# Fitting a minibinder to an AraC family transcriptional regulator

The site on this AraC family transcriptional regulator poses a mixed chemical problem: exposed leucines and isoleucines lie close to arginines, a lysine and several serines. A partner has to cover the nonpolar groups while leaving the charged and polar ones something to pair with. Our candidate is a helical minibinder of 93 residues. All structures and outcomes here are model predictions, untested by experiment.

Target sequence: MPGSLAPHHLQQALELLLDNRDTPMAIIEIALACNLTRSHFSRAFKLSTGLSPLAWRLKARLEKAKKLLATSLSLTEVGLEAGFCDQSHFTKTFTRLAGMTPKAWRAEQVNGSSQSPY

Starting binder sequence: MKKISEEKAFYILSTALKSKGYNFDEIDYVGDAIDDGADKTGDKEVAIDAGINAVIELDSDFTKEDLKKALENNKGYSEEEAKKKFFKFMKLA

This is the structural model for those sequences.
Amino acid sequence: MPGSLAPHHLQQALELLLDNRDTPMAIIEIALACNLTRSHFSRAFKLSTGLSPLAWRLKARLEKAKKLLATSLSLTEVGLEAGFCDQSHFTKTFTRLAGMTPKAWRAEQVNGSSQSPY
Amino acid sequence: MKKISEEKAFYILSTALKSKGYNFDEIDYVGDAIDDGADKTGDKEVAIDAGINAVIELDSDFTKEDLKKALENNKGYSEEEAKKKFFKFMKLA
């Protein structure tokens, strides 16, 4: 049974997962950088963090998108800045994970709603 | 019929998605489906079938028959050859 990731590989993986450069590394590229197969890396990562690498990455992007939706950036700009490849992918993924569209989420913010009721 | 490894199946299925312009999040979703099927059952065929179903879920123009044929047609190629084809498409992003 594979064990969790060594601490240095975990830190490297988290940094690479959050990298929003022009071409973010695919999960298989990150695994190969750790000298692991895709499946071994994913299982070890899940043991270390509780989430698959994809789920962890998307959670981080979602939280960044929520912060950006509180600004005046367009939905296209929000998606790009949060690390999504295009607005269609951003909208679909955000809606699936947040339970409403990015546009609807932004509208809730305009009504004075916030993460904290006070 | 010869059995295909989970990793070879991942490369073949992911190449099909990438050739239609899907990004790495969708490809990684297929990998998660294969891994989940393997973890729950320990059965390679169940894991690969979960990967096939994930592709169809992402793009209903794919059929189970076509994807199984793609896997069958690639049984003669090594896992390394399937890997090379996949990484070729990664460069074209």

Each round makes changes to the template, meaning the best binder so far, and is judged against it. The changed residues always belong to the binder.

## 1. Tyr11Lys

Tyr11, in helix 1, rests against the target's Ile28. The Tyr11Lys variant should bind about as well as the template, which stays in place. Lysine finds no lasting partner, binder Glu7 loses its salt bridge to target Arg38, and binder Phe86 and Phe87 slip off Ile28. The contacts do not explain why these losses cost so little.

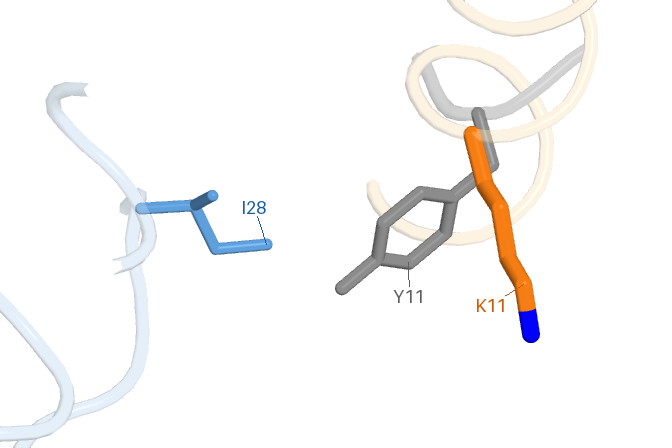
Tyr11Lys beside target Ile28, with the old side chain gray, the new one orange and target residues blue, as in all the close-ups. Dashes in these pictures mark polar contacts in a single prediction; the discussion ignores those that don't recur across predictions.

## 2. Glu6Leu + Asn23Asp + Asp35Ile + Val55Ile

Glu6 in helix 1 grazes target Arg43, and loop residue Asn23 grazes target Cys85. Asp35 in helix 2 forms salt bridges with target Arg38 and Arg43, while Val55 in helix 3 has no steady contact. The set is predicted to reduce affinity sharply, and no reliable pose emerges. Removing the carboxylate from those arginines is a plausible cause, though it is not isolated here.

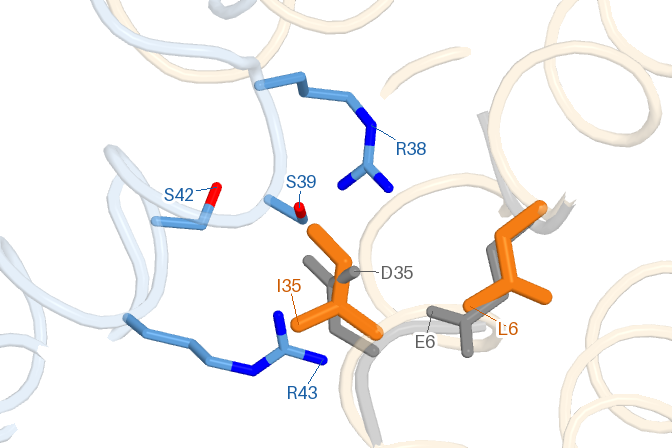
Asp35Ile and Glu6Leu laid onto the earlier pose, near target Arg38, Ser42 and Arg43.

## 3. Phe10Tyr + Tyr11Arg + Asp25Asn + Asp39Tyr

In helix 1, Phe10 lies against target Arg38 and Tyr11 against Ile28. In helix 2, Asp25 pairs with target Arg61 and both touches and hydrogen-bonds to His89, while Asp39 pairs with Arg43. Against the template, this combination likely loses heavily on binding. Its placement is uncertain; trading away acids and adding an arginine may sit badly with a basic surface.

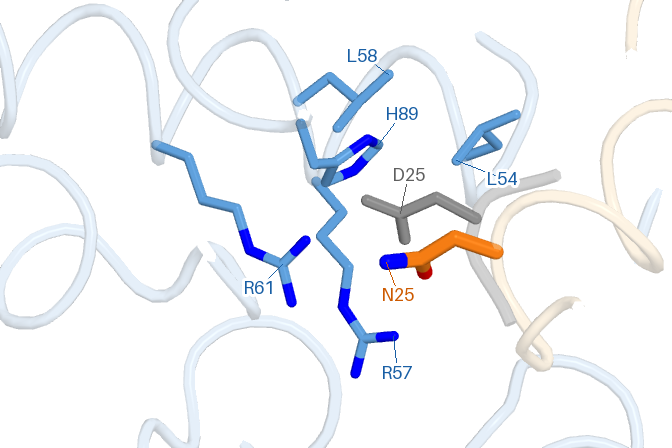
Asp25Asn laid onto the earlier pose, near target Leu54, Arg61 and His89.

## 4. Asp25Phe

Here Asp25, the partner of target Arg61 and His89, changes alone. Phenylalanine presumably makes the binder superior to the template, and this variant takes over. The ring packs against target Leu54, Leu58 and His89, and covering that surface seems worth more than an exposed salt bridge.

The rest of helix 2 adjusts too, which may contribute. Binder Asp28 leaves Leu54 and pairs with target Arg57, binder Asp35 gains a hydrogen bond to target Ser42, and binder Asp39 now pairs with target Lys46.

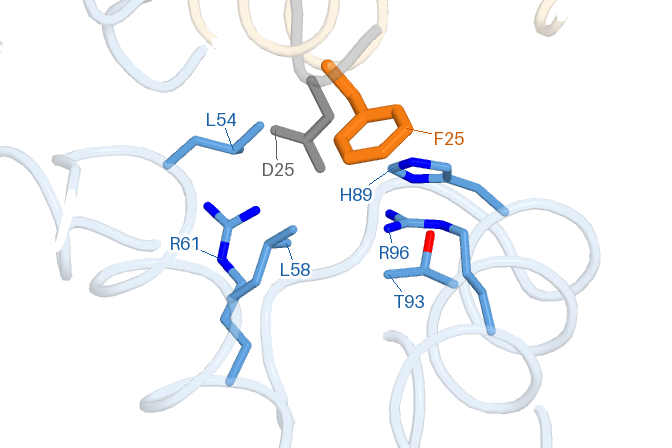
Asp25Phe among target Leu54, Leu58, Arg61 and His89.

## 5. Asp28Tyr

Asp28 sits against target Ile27, hydrogen-bonds to its backbone and forms the salt bridge with Arg57. The short version for Asp28Tyr: likely much worse binding. The complex has no dependable pose, probably because a bulky neutral ring cannot replace a compact carboxylate that serves both backbone and arginine.

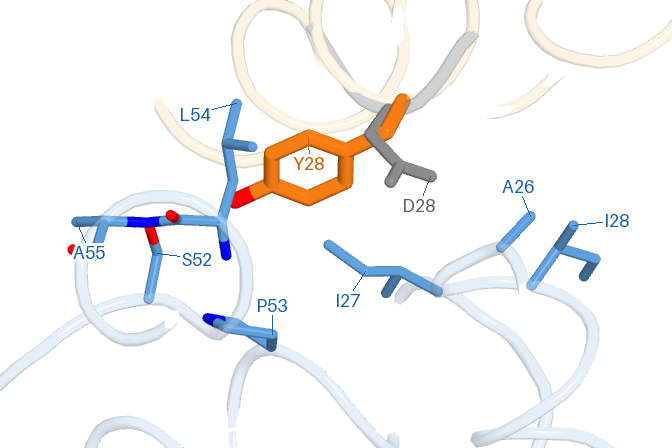
Asp28Tyr laid onto the earlier pose, near target Ala26, Ile27 and Leu54.

## 6. Gly31Ser

Gly31, in helix 2, hydrogen-bonds through its backbone to target Arg38. The Gly31Ser variant should bind far less tightly than the template. Serine keeps that bond and adds its own to Arg38, so the contacts do not account for the drop. Perhaps the helix approaches too closely here to accommodate a side chain comfortably.

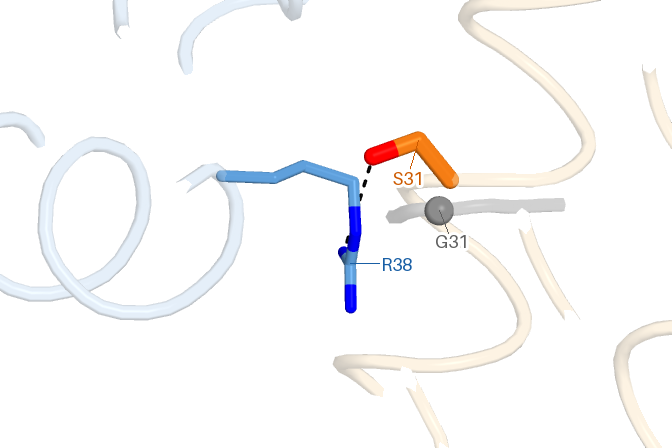
Gly31Ser next to target Arg38.

## 7. Phe86Ile

Phe86 reaches from helix 5 to target Ile28. Phe86Ile is predicted to be a strongly affinity-reducing change. Isoleucine makes no steady contact, and binder Phe10 also loses Ile28, although binder Met90 now touches it. A shorter, branched side chain apparently lacks the reach to hold this hydrophobic cluster together.

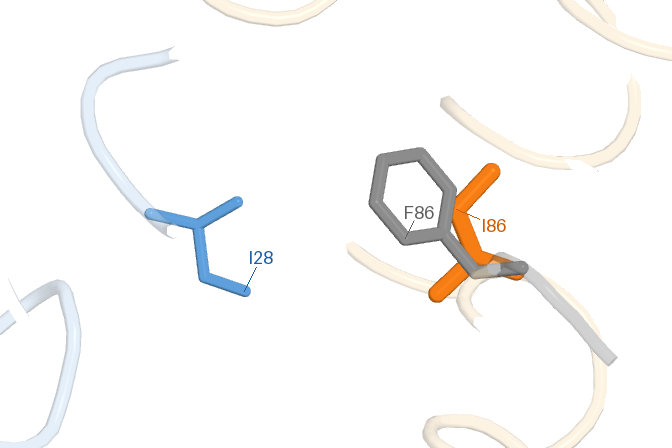
Phe86Ile beside target Ile28.

## 8. Glu7Phe + Phe24Asp + Asp35Glu + Lys40Ser

Glu7 in helix 1 pairs with target Arg38 and hydrogen-bonds to the backbone and side chain of Ser39. In helix 2, Phe24 covers target Pro24 and Ala26, Asp35 engages Arg38 and Ser42, and Lys40 has no regular partner. The combination likely loses to the template by a wide margin, with no trustworthy pose. Disturbing both acidic partners of Arg38 could be responsible, but the changes cannot be separated.

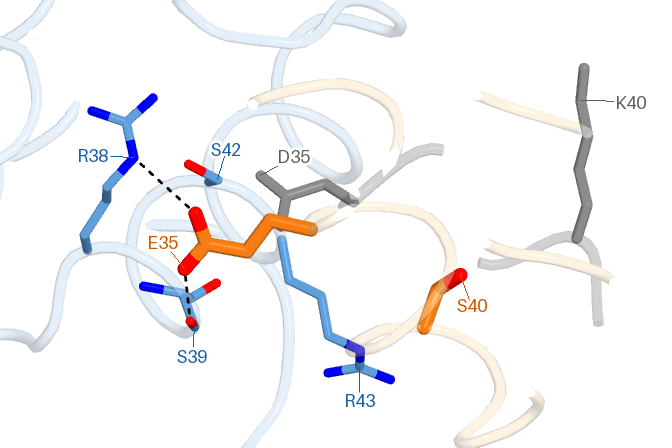
Asp35Glu and Lys40Ser with target Arg38, Ser39, Ser42 and Arg43.

## 9. Phe10Ala + Tyr29Val + Asp35Tyr + Asp39Gln

Phe10 contacts target Ile28 and Arg38, and Tyr29 in helix 2 leans on target Leu54. Asp35 holds Arg38 and Ser42, and Asp39 pairs with Lys46. These changes presumably leave the binder far inferior to the template. It cannot be placed with confidence, perhaps because aromatic packing and charge pairing are stripped away together.

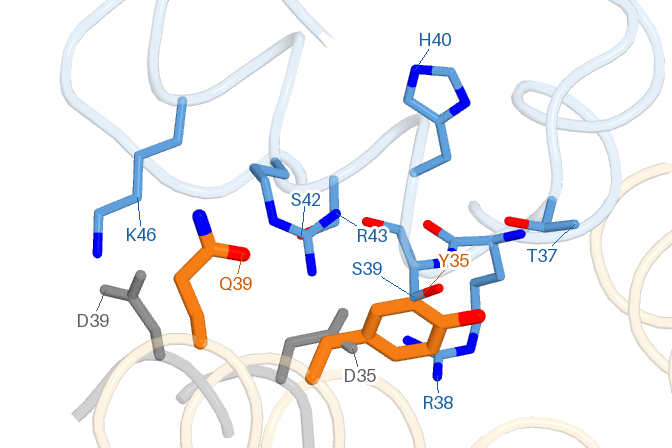
Asp35Tyr and Asp39Gln laid onto the earlier pose, near target Arg38, Ser42 and Lys46.

## 10. Asp32Ser

Asp32, midway along helix 2, hydrogen-bonds to target Ser52 and touches Leu54. For Asp32Ser, expect worse binding. Serine retains the Leu54 contact but loses the hydrogen bond, which suggests it is too short to reach the target's hydroxyl.

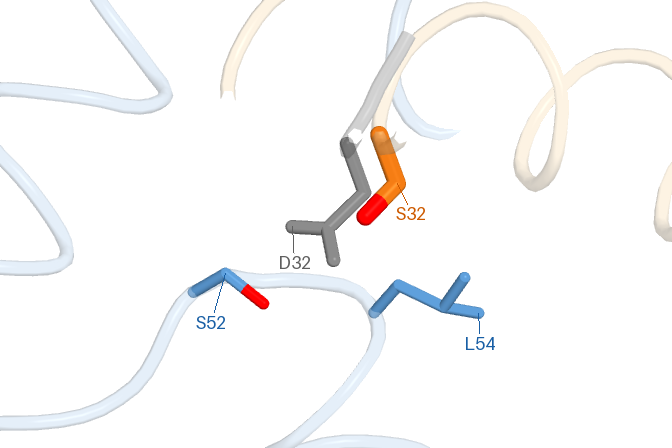
Asp32Ser beside target Ser52 and Leu54.

## 11. Phe86Trp

Phe86, still in the template, packs against target Ile28. The Phe86Trp variant should bind about equally well, so phenylalanine stays. Tryptophan keeps the Ile28 contact, and binder Leu92 picks up target Glu29, while binder Phe10 and Lys83 lose target Ile28 and Leu32, respectively. Given the isoleucine result, this position seems to need a large ring, with nothing gained from extra bulk.

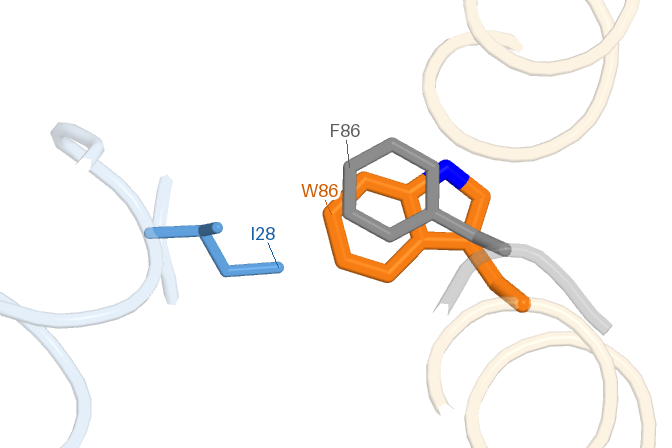
Phe86Trp against target Ile28.

## 12. Phe24Asn

Phe24, near the start of helix 2, lies over a target loop at Pro24 and Ala26. Phe24Asn is predicted to enhance affinity, and the variant becomes the template. Asparagine keeps the Ala26 contact and hydrogen-bonds to the backbone of target Pro24. An exposed loop carbonyl is probably better served by an amide donor than by a phenyl ring.

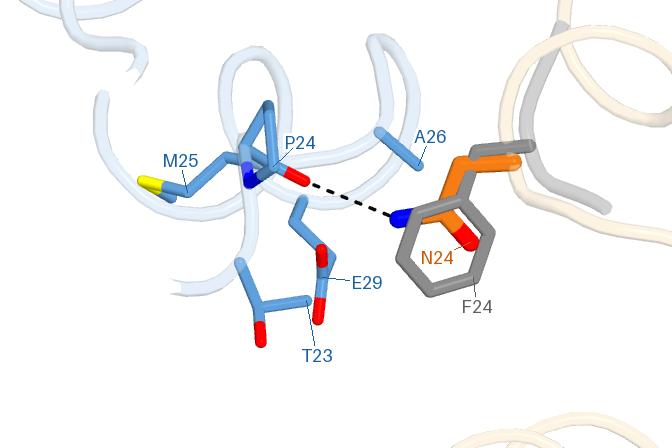
Phe24Asn at the target loop containing Pro24, Met25 and Ala26.

## 13. Glu7Pro + Phe25Met + Tyr29Leu + Asp35Glu

Glu7 touches target Thr37 and bonds to Arg38 and Ser39. Phe25 covers target Leu54, Leu58 and His89, Tyr29 just brushes Leu54, and Asp35 engages Arg38 and Ser42. Against the template, the set likely loses badly on binding, and no convincing pose remains. Proline cannot reproduce the glutamate's bonds and may distort helix 1, though any of the other changes could contribute.

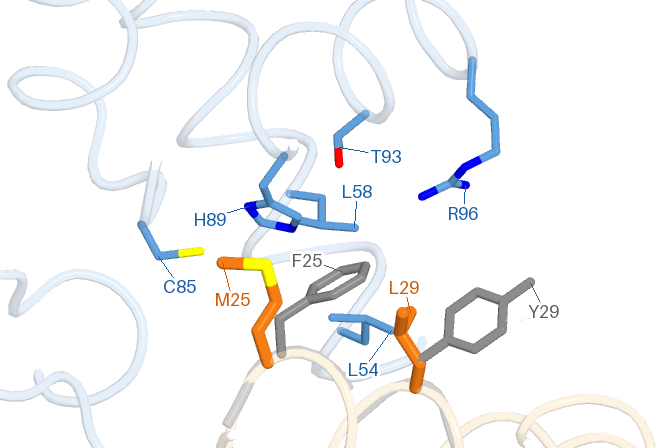
Phe25Met and Tyr29Leu laid onto the earlier pose, near target Leu54, Leu58 and His89.

## 14. Asp35Gln

Now Asp35 changes by itself, putting its bonds to target Arg38 and Ser42 to the test. Glutamine presumably makes the binder much inferior to the template. It rests against target Ser39 and Ser42 with neither salt bridge nor hydrogen bond. Charge probably matters here, and length may too, since both combinations containing Asp35Glu also fare poorly.

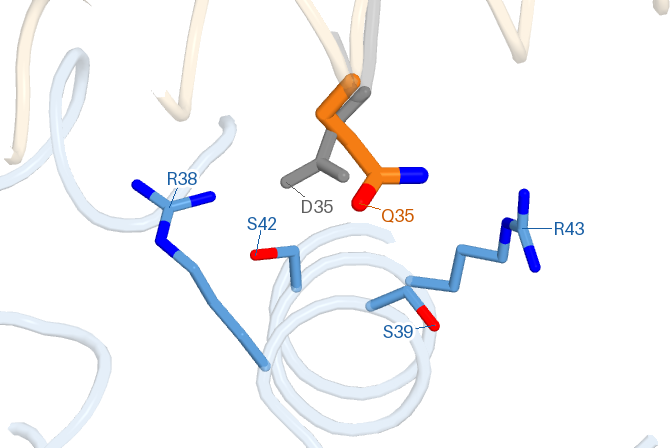
Asp35Gln among target Arg38, Ser39, Ser42 and Arg43.

## 15. Phe25Tyr + Asp32Glu + Asp35Leu + Phe87Leu

Phe25 covers target Leu54, Leu58 and His89; Asp32 meets Ser52 and Leu54; Asp35 holds Arg38 and Ser42. Phe87, in helix 5, packs against target Ile28 and Leu32. In short: likely far worse binding.

Tyr25 only skims His89, Leu35 rests on target Arg43, and Leu87 keeps just Leu32. Glu32 preserves the aspartate's contacts, and binder Asp28 regains Leu54. The previous round makes the loss of Asp35 a strong suspect, with poorer packing at binder position 25 possibly adding to it.

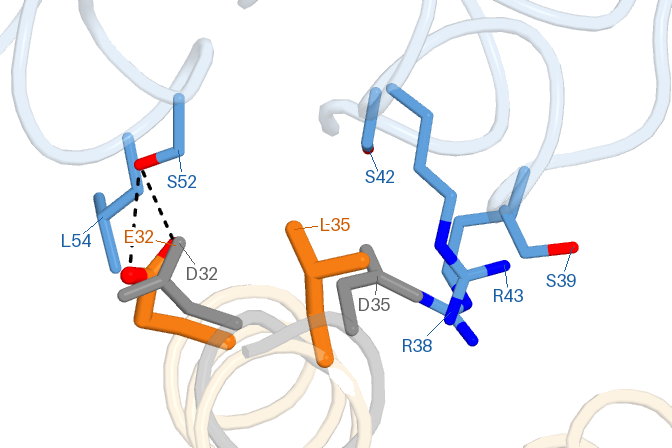
Asp35Leu and Asp32Glu with target Arg38, Arg43, Ser52 and Leu54.

## 16. Glu7Asp + Phe25Trp + Asp39Glu + Phe87Leu

Glu7 meets target Thr37, Arg38 and Ser39, and Phe25 lies on Leu54, Leu58 and His89. Asp39 pairs with target Lys46, and Phe87 covers Ile28 and Leu32. This variant should bind more tightly than the template, and all four changes carry forward.

Asp7 keeps the bonds to Arg38 and Ser39 and packs on Ser39 instead of Thr37. Trp25 leaves the leucines to lie against target Cys85 and His89. Glu39 adds packing to its Lys46 salt bridge, while Leu87 retains only Leu32. Preserving the charges while refitting the side chains may be what helps, but no single change can take the credit.

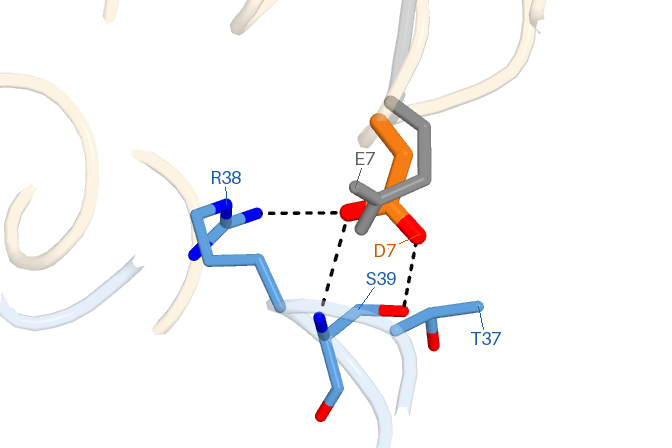
Glu7Asp beside target Thr37, Arg38 and Ser39.

## 17. Glu39Val

Glu39, toward the end of helix 2, lies along target Lys46 and pairs with its charge. Glu39Val is predicted to be affinity-neutral, and the template keeps its glutamate. Valine hardly reaches the lysine, so this peripheral salt bridge probably contributes little, perhaps because water competes for both partners.

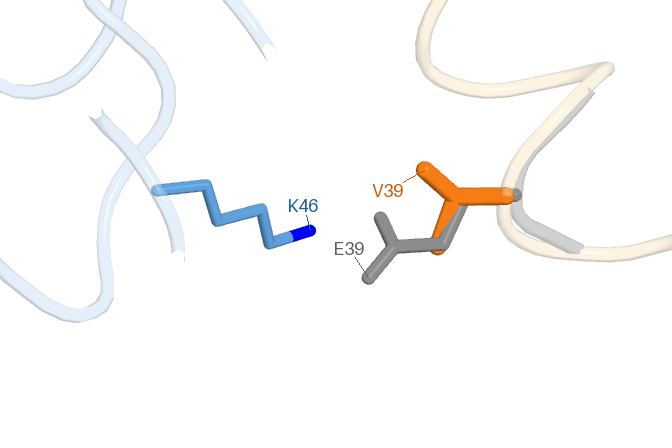
Glu39Val near target Lys46.

## 18. Asp28Arg

Asp28 still bonds to the backbone of target Ile27, packs against that residue and pairs with Arg57. Asp28Arg likely loses heavily to the template on binding. No credible pose survives, and a long cation facing Arg57 would be expected to repel it. Like tyrosine, arginine appears to have the wrong size and charge for this spot.

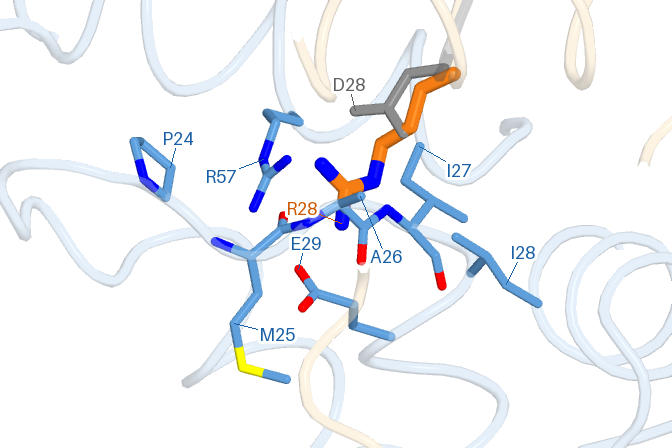
Asp28Arg laid onto the earlier pose, near target Ile27, Ile28 and Arg57.

## 19. Trp25Asp

Trp25 packs against target Cys85 and His89, and this change restores the starting residue. It presumably makes the binder inferior to the template, so tryptophan stays. Aspartate recovers the salt bridge to target Arg61 but gives up the packing. As in round 4, aromatic coverage appears more valuable here than the ion pair.

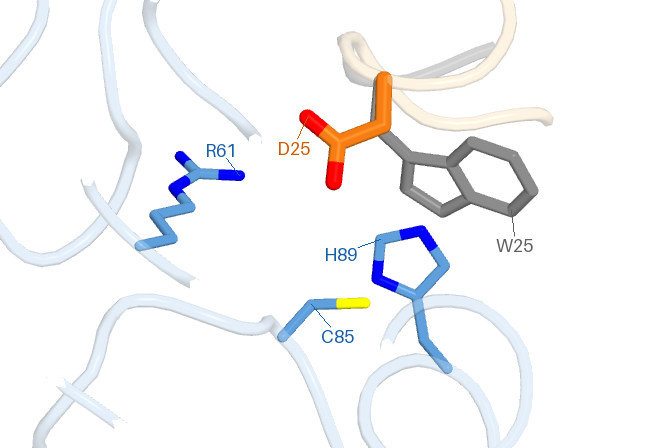
Trp25Asp among target Arg61, Cys85 and His89.

## The final design

The best design is the one from round 16, which differs from the start by Glu7Asp + Phe24Asn + Asp25Trp + Asp39Glu + Phe87Leu. It is predicted to bind far better than the starting binder, with a confidently modelled interface.

Final binder sequence: MKKISEDKAFYILSTALKSKGYNNWEIDYVGDAIDDGAEKTGDKEVAIDAGINAVIELDSDFTKEDLKKALENNKGYSEEEAKKKFLKFMKLA

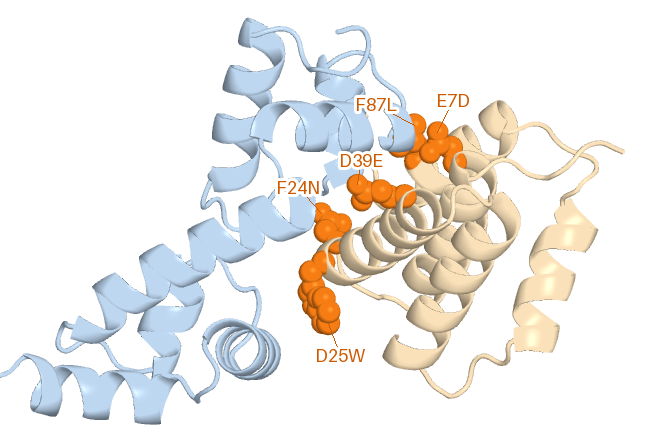
The final complex, with the target pale blue, the binder pale orange and the side chains that differ from the start as orange spheres.

## What this target wants

The predictions favor a binder whose helix 2 presents short acids: Asp28 for target Arg57 and the Ile27 backbone, Asp32 for target Ser52, and Asp35 for target Arg38 and Ser42. Among them, binder position 31 does best as glycine. An acid at binder position 7 also meets Arg38 and Ser39, although that position is never changed alone.

At the start of helix 2, the predictions favor asparagine at position 24 for the target's loop backbone, and phenylalanine or tryptophan at position 25 against target His89. Helix 5 needs a large aromatic at position 86 to cover target Ile28, while binder Leu87 contacts target Leu32. Binder positions 11 and 39 look more forgiving, tolerating lysine and valine, respectively.

The changes to avoid, on these predictions, are bulk or positive charge at binder position 28, removal of the acid at 32 or 35, even a small side chain like serine at 31, and a shorter aliphatic residue at 86. Nor is an added polar bond always a gain: serine at 31 and aspartate at 25 each supply one, yet both are predicted to weaken binding.